Designing a minibinder against a viral endonuclease

The target is a viral endonuclease, an enzyme that cuts within a nucleic acid chain. The sequence used here may represent a single domain of the protein.

Target sequence: MRKEEQKMWDRLKPQMQALGVKYDRVESPATAPDFPDLAYTWGRRHGFIEMKATEIDDKGRLDLRHFTPGQRRWLRNRSPGGATWLLIRVYGPEEMWLVLKGTFAFSVADRPTLLDIEPFTYLTHKGGVTAEWLRQWLLQA

The binding site centers on a beta strand, flanked by helices and loops. The binder is a minibinder of 64 residues.

Starting binder sequence: MSVTVTRYRTPRQPGLIPYRIVDDDGELRSEFRFRADLDDDDVIASVLRFAASIGDDVTYEDLD

Folding the sequences together gives this model.
């Protein structure tokens, strides 16, 4: 899973650079193990992104068991103060990206169907990450 | 490719306004849920700009 998160970052980085977004990729330290993978600043907006990679199994479910209770608490508890996000890459014949606000971190099941997760998604997109797609959500609160 | 952007409201997420982008085959390409207290013209322009980045022709519908 860590290799798959690196692949997500490899897709995001050039697009963030194209937008002039300032960012830090964060390896969670022992003293703050639930800290999100990515911190960013764009203009006057600061945000935090937890990244998860998964695929849809033969029953139509995502595997999000690696989205831990601690990570969920971190995103939700900070959501009143600003932008906290869960970003999910779903592998398949065409990749899919889901963006959820940290407000809904506990509304997302460990193994949801796409229908289960839909009411809590802020954005969905089938295709690659582009700067225009990032523009749609990085500045939102 | 031609896409249709549809704006609508849903009671399931009060305070958000969904925009769906559907292609010629009826496949959902993207869906955005923006805060309803944002300026509608700004949001619509942004969504249409994104839709134009994935489709050659963009149709807009407001079902609200």
């Amino acid at each position: 899973m860590r290799k798959e998160e690196q692949k997500m970052w490899d897709r995001l980085k050039p697009q963030m650079q194209a937008l002039g977004v300032k960012y830090d990729r964060v390896e969670s330290p022992a003293t703050a193990p639930d800290f999100p993978d990515l911190a960013y600043t764009w203009g006057r907006r600061h945000g935090f992104i937890e990244m998860k990679a998964t695929e849809i199994d033969d029953k139509g479910r995502l595997d999000l068991r690696h989205f831990t209770p601690g990570q969920r608490r971190w995103l939700r508890n900070r959501s009143p103060g600003g932008a906290t996000w869960l970003l999910i890459r779903v592998y398949g014949p065409e990749e899919m990206w889901l963006v959820l606000k940290g407000t809904f971190a506990f509304s997302v099941a460990d193994r949801p169907t796409l229908l289960d997760i839909e009411p809590f998604t802020y954005l969905t997109h089938k295709g690659g990450v582009t700067a225009e797609w990032l523009r749609q959500w990085l500045l939102q609160a | 490719m031609s896409v249709t952007v549809t704006r609508y409201r849903t009671p399931r997420q009060p305070g958000l306004i969904p925009y769906r982008i559907v292609d010629d085959d009826g496949e959902l390409r993207s869906e955005f849920r923006f805060r309803a207290d944002l300026d509608d013209d700004d949001v619509i322009a942004s969504v249409l700009r994104f839709a134009a980045s994935i489709g050659d022709d963009v149709t807009y519908e407001d079902l609200d």

In the starting design, the binder's third strand pairs with target residues Y122 to K126, with binder R29, E31 and R33 supplying the backbone hydrogen bonds. Binder F32 and F34 from this strand, and F50 from the helix, pack against a neighboring target surface that includes L123, W133 and Q136. All structures here are computed, and each reported effect rests on a prediction of the interface rather than a measurement. Every variant is made from the best design so far and compared with it.

The first variant combines R29->E and E31->V. With these mutations in place, predicted binding is weaker than for the starting design. Binder R29 ordinarily forms a salt bridge with target E94 and hydrogen bonds to the backbone of K126, while binder E31 pairs with target T124 and lies near the like charge of E118. The variant cannot be placed reliably on the target, so its contacts are unknown. A glutamate facing E94 could be repulsive, but this variant cannot separate the two mutations. Neither is kept.

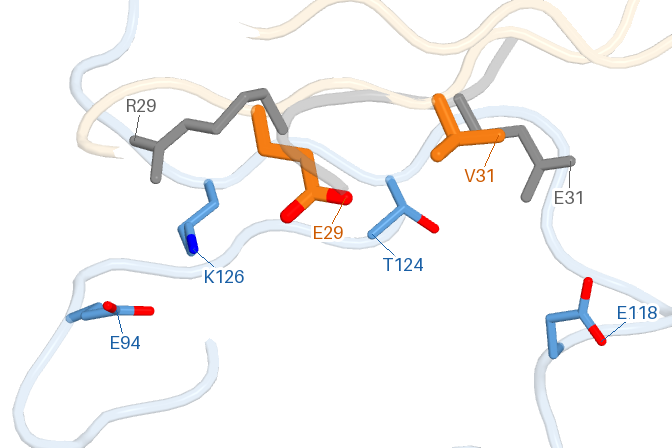
Binder mutations R29->E and E31->V near target E94, E118, T124 and K126, with old side chains in gray, new ones in orange and target residues in blue. Each close-up shows one of several predicted models, with close polar atoms joined by dashes; the discussion ignores those that don't recur across predictions.

The mutation F32->I, within the binder's pairing strand, strongly favors predicted binding. The phenylalanine packs against target L123, W133 and Q136. The isoleucine retains L123 and Q136 but exchanges W133 for Y122. Elsewhere, binder R12 and I54 come to rest on target E118 and H125, although some hydrogen bonding to T121 and T124 is lost. Isoleucine is smaller than phenylalanine, and its beta-branched shape suits a strand, so it may let the two proteins settle together more easily. This variant becomes the best design so far.

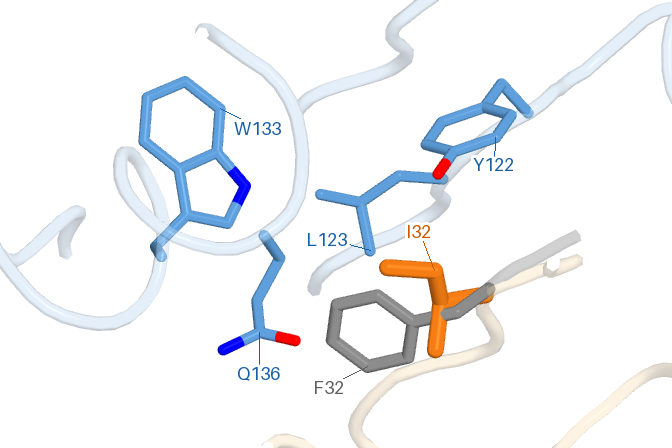
Binder mutation F32->I with target Y122, L123, W133 and Q136.

Introducing Q13->M together with D42->E is predicted to raise binding. In a binder loop, Q13 hydrogen bonds to the backbone of target P119, whereas methionine packs against that proline, a reasonable match of nonpolar surfaces. Position 42, in the binder's helix, makes no lasting contact with either side chain. Binder L16 also takes over from I32 in packing on target Y122, and R12 loses its hold on E118. Position 13 is the more obvious source of the gain, but the mutations are not tested apart. Both are carried forward.

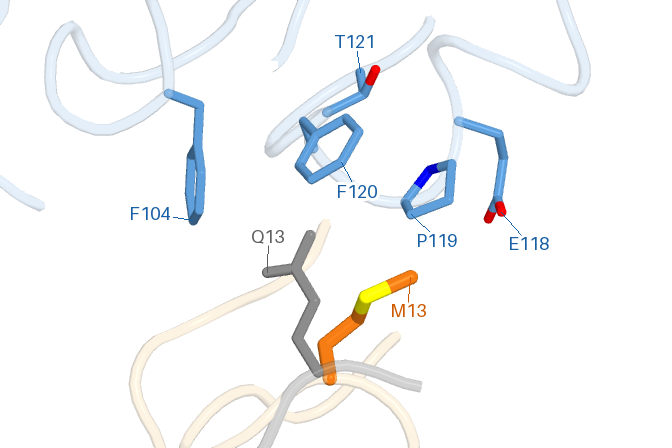
Binder mutation Q13->M with target F104, E118, P119, F120 and T121.

For R49->K, in the binder's helix, predicted binding holds steady. Both side chains pack against target E132 and form a salt bridge with it. Lysine also avoids the close approach that arginine makes to the positive charge of target R135, but this brings no evident benefit. Either basic residue appears adequate, and R49 stays.

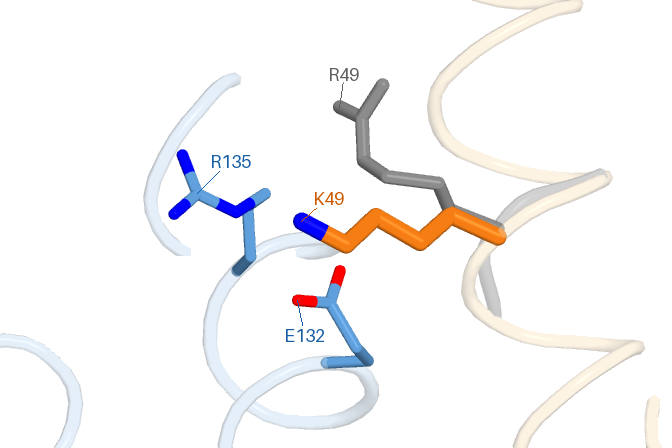
Binder mutation R49->K with target E132 and R135.

With F34->E in place, predicted binding is stronger than for the best design so far. The phenylalanine lies against target Q136 and Q140. The glutamate instead packs on target Y122 and hydrogen bonds to it. Binder I32 returns to Y122, R12 recovers its salt bridge with E118, and R33 gains a hydrogen bond to T124, while backbone bonds to Q140 and the L16 contact disappear. Glutamate can lay its methylene groups against a tyrosine ring while accepting a hydrogen bond, which may help anchor this end of the strand. The mutation is kept.

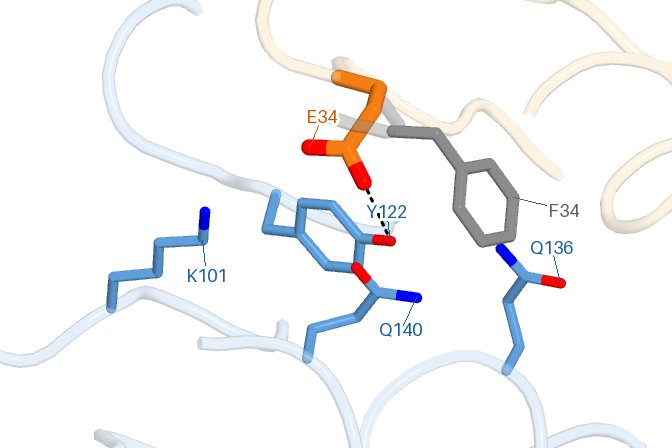
Binder mutation F34->E with target K101, Y122, Q136 and Q140.

The pair R12->W and R33->S strongly disfavors predicted binding. Before the change, both binder arginines form salt bridges with target E118. R12 also packs on L115, and R33 hydrogen bonds to T124 and to the backbone of E118 and T121. No dependable structure of the complex emerges for this variant. Removing both positive charges from beside E118 is a plausible cause, though the bulk of tryptophan could also matter, and neither mutation can be blamed alone. Both arginines are retained.

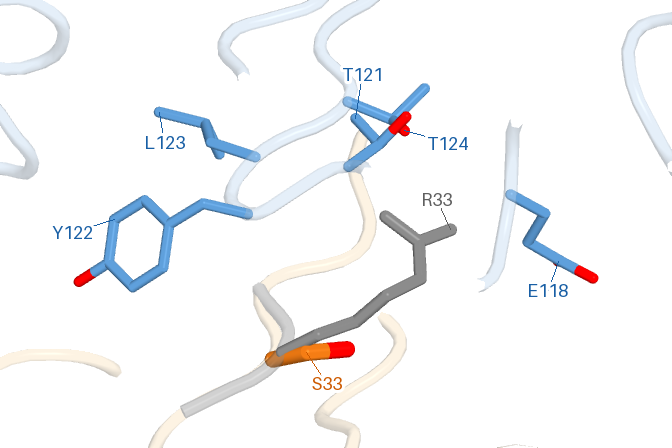
Binder mutation R33->S, with the variant laid onto the earlier design's pose, beside target E118, T121, Y122, L123 and T124.

Introducing E34->L is expected to lower binding sharply. Where glutamate both packs on target Y122 and hydrogen bonds to it, leucine only grazes Y122 and Q140. Binder R33 also loses its hydrogen bond to T124, and a new contact between I54 and target H125 does not compensate. Leucine is similar in size to glutamate but has no polar tip, which suggests that filling the space is not enough. E34 stays.

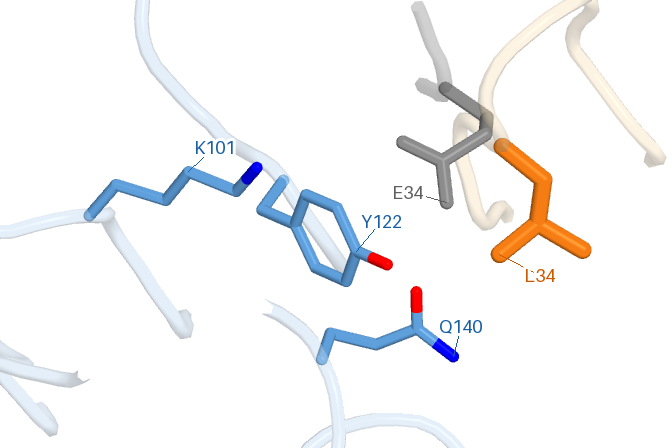
Binder mutation E34->L with target K101, Y122 and Q140.

When E34->F is combined with A36->S, predicted binding deteriorates. The restored phenylalanine returns to target Q136 and Q140, giving up the interactions with Y122. Binder position 36, in a loop, has no persistent contact as either alanine or serine. Binder F50 and I54 gain packing on H125, but M13 leaves P119, I32 leaves Y122, and R33 no longer bonds to T124. The result agrees with the earlier preference for glutamate over phenylalanine, although a contribution from the serine cannot be excluded. Neither mutation is adopted.

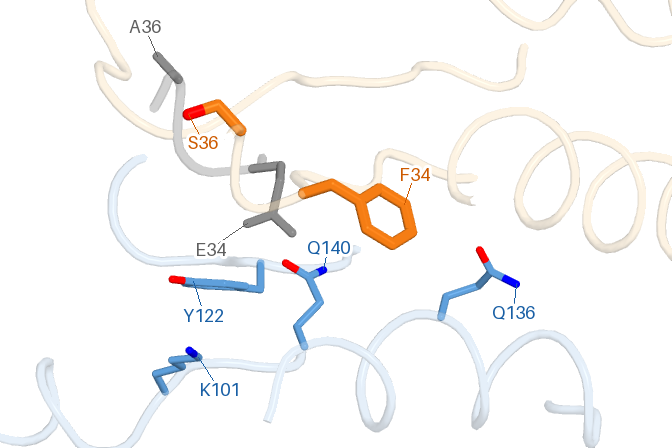
Binder mutations E34->F and A36->S with target K101, Y122, Q136 and Q140.

With E31->V alone, predicted binding is about the same as for the best design so far. Valine preserves the backbone pairing with target T124 and removes the negative charge near E118, while binder F50 and I54 gain contact with H125. One might expect relief of the repulsion to help, but it appears to cost little in the first place, perhaps because the binder's arginines already compensate E118. The design keeps E31.

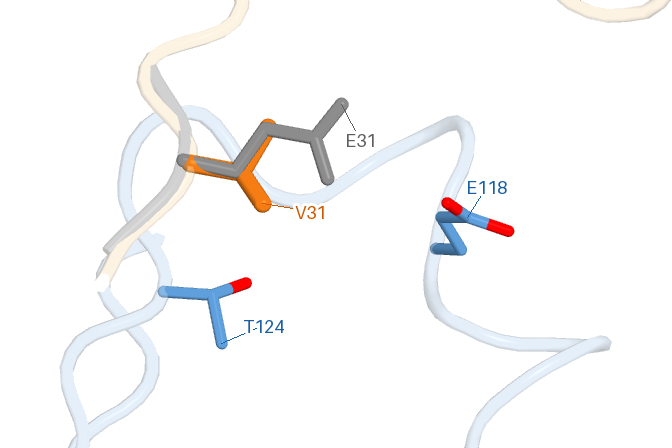
Binder mutation E31->V with target E118 and T124.

The mutation F50->W, on the contacting face of the binder's helix, disfavors predicted binding. Phenylalanine packs against target E132, W133 and Q136, and tryptophan reaches L123 and H125 as well. However, binder M13 loses P119, and R29 and R33 lose hydrogen bonds to the backbone of K126 and T121, respectively. The larger ring may shift the binder enough to disturb its fit along the strand. A side chain can touch more of the target without improving the interface as a whole, and F50 is retained.

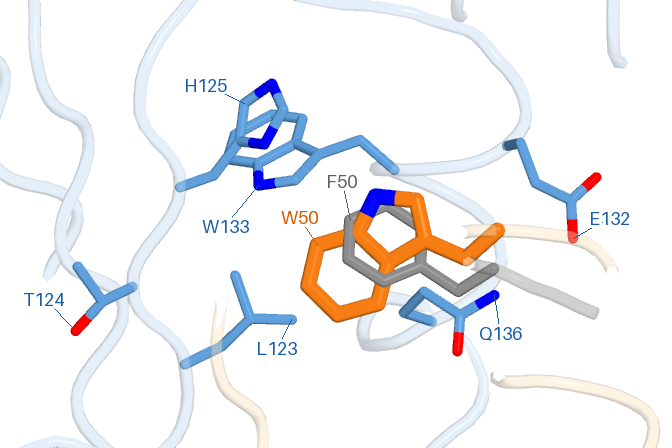
Binder mutation F50->W with target L123, T124, H125, E132, W133 and Q136.

Introducing E31->T is predicted to lower binding. Threonine maintains the backbone pairing, removes the charge near target E118 and adds hydrogen bonding to T124. Among the accompanying shifts, binder E27 gains a salt bridge with K126, but R12 loses its salt bridge with E118, and R33 loses its bonds to T124 and the T121 backbone, bonding to the T121 side chain instead. Since valine is tolerated and has nearly the same shape, the hydroxyl group may be responsible, possibly by competing with R33 for T124. The mutation is discarded.

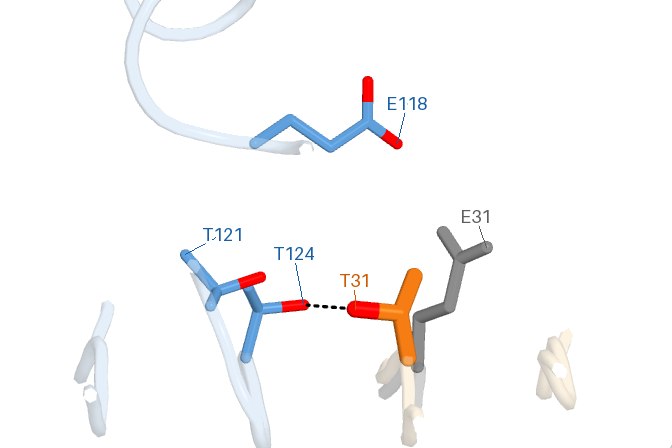
Binder mutation E31->T with target E118, T121 and T124.

For F50->I, predicted binding deteriorates severely. Of the target residues covered by phenylalanine, isoleucine keeps only Q136, losing E132 and W133. Binder I32 also comes away from Y122 and Q136, and R29 loses a hydrogen bond to the K126 backbone. Isoleucine probably has too little reach to replace the ring, and the beta branching that suits a strand is less favorable in a helix. F50 stays.

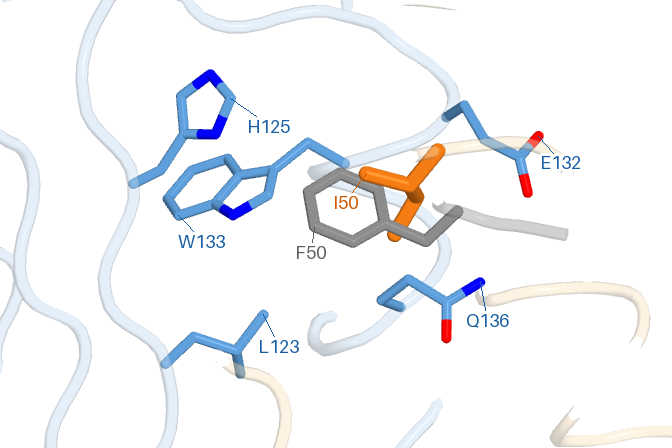
Binder mutation F50->I with target L123, H125, E132, W133 and Q136.

With F50->L in place, predicted binding is weaker than for the best design so far. Leucine holds on to target W133 but not E132 or Q136. Binder S53 and I54 make new contacts with T130 and H125, while R33 loses its bond to T124. The penalty is smaller than for isoleucine, perhaps because leucine suits a helix and still reaches W133. Phenylalanine, apparently the best fit between these smaller residues and the bulkier tryptophan, is kept.

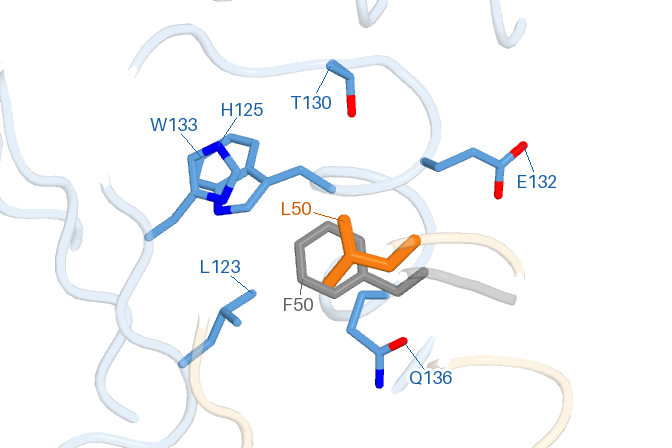
Binder mutation F50->L with target L123, H125, T130, E132, W133 and Q136.

On its own, R29->E in the pairing strand disfavors predicted binding. The main chain still pairs with target K126, but the salt bridge to E94 and the side-chain hydrogen bond to the K126 backbone are gone. Binder R33 also loses its bond to the E118 backbone. Glutamate can neither complement E94 nor donate a hydrogen bond as arginine does, which probably explains the decline. As E31->V alone is neutral, R29->E is also the likelier cause of the first variant's setback, although that variant has a different background. R29 is retained.

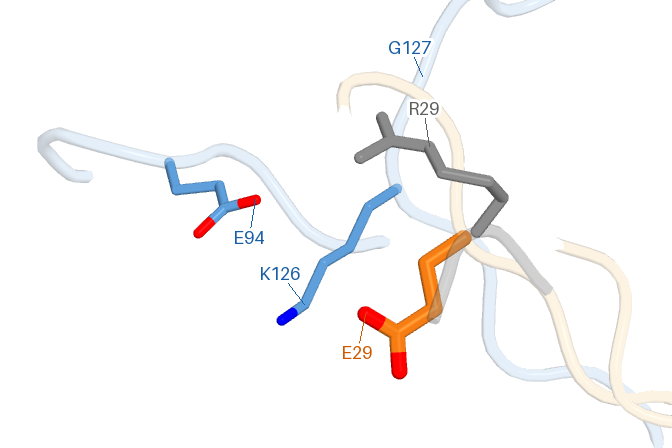
Binder mutation R29->E with target E94, K126 and G127.

Introducing I32->F, a return to the starting residue, is expected to lower binding greatly. Isoleucine packs against target Y122, L123 and Q136, whereas with phenylalanine the position of the binder becomes too uncertain to assign contacts. This mirrors the large gain from the forward mutation and supports the inference that a compact side chain fits here better than an aromatic ring. I32 stays.

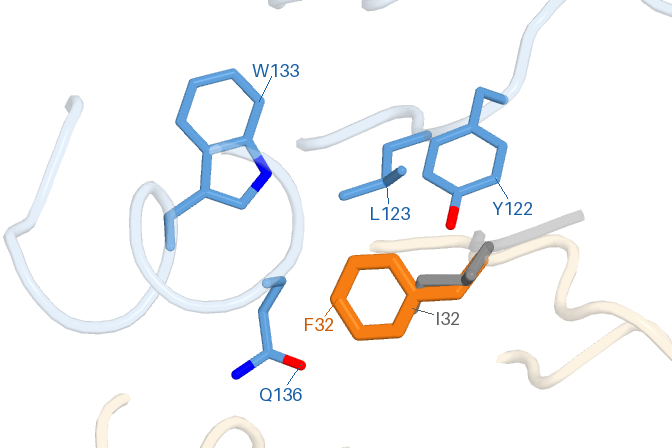
Binder mutation I32->F with target Y122, L123, W133 and Q136.

When E34->D is paired with S46->M, predicted binding deteriorates greatly. Aspartate keeps the negative charge but is one methylene shorter, and it makes only glancing contact with target Y122, without the hydrogen bond. In the binder's helix, the serine side chain hydrogen bonds to target Q136, whereas methionine does so only through its backbone. Binder I32 also loses contact with Y122. Glutamate's reach may therefore matter, but the change at position 46 could account for some or all of the loss. Neither mutation is kept.

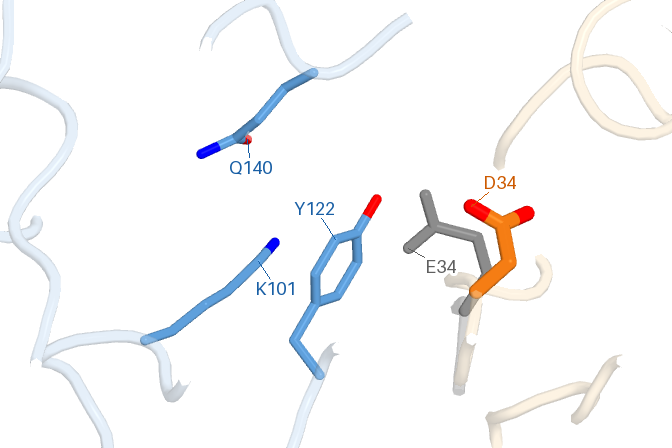
Binder mutation E34->D with target K101, Y122 and Q140.

The best design overall carries Q13->M, F32->I, F34->E and D42->E. Its modelled interface is confident, and it is predicted to bind far better than the starting design.

Final binder sequence: MSVTVTRYRTPRMPGLIPYRIVDDDGELRSEIRERADLDDDEVIASVLRFAASIGDDVTYEDLD

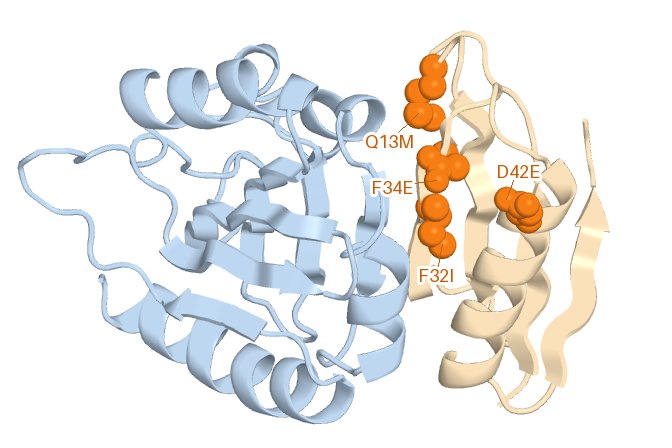
The whole final complex, with the target in pale blue, the binder in pale orange and side chains that differ from the start as orange spheres.

For this target, the predictions favor a binder strand paired with target Y122 to K126 and supported by closely fitted side chains. Binder position 32 prefers compact, branched isoleucine against Y122, L123 and Q136. Position 34 prefers glutamate, which both packs on Y122 and hydrogen bonds to it. Position 50 prefers phenylalanine against E132, W133 and Q136. The target's acidic residues are well served by arginines, with binder R29 facing E94, and R12 and R33 facing E118, though the latter two are tested only together. Methionine at binder position 13 and serine at 46 belong to the favored design, but their separate contributions are unresolved. Position 49 accepts arginine or lysine, and position 31 accepts glutamate or valine.

The predictions argue against glutamate at binder position 29, threonine at 31, phenylalanine at 32, and leucine or phenylalanine at 34, with aspartate there also suspect. At position 50, they disfavor both the larger tryptophan and the smaller leucine and isoleucine. An added local contact is of doubtful value when it comes at the expense of the hydrogen bonds and salt bridges along the paired strand.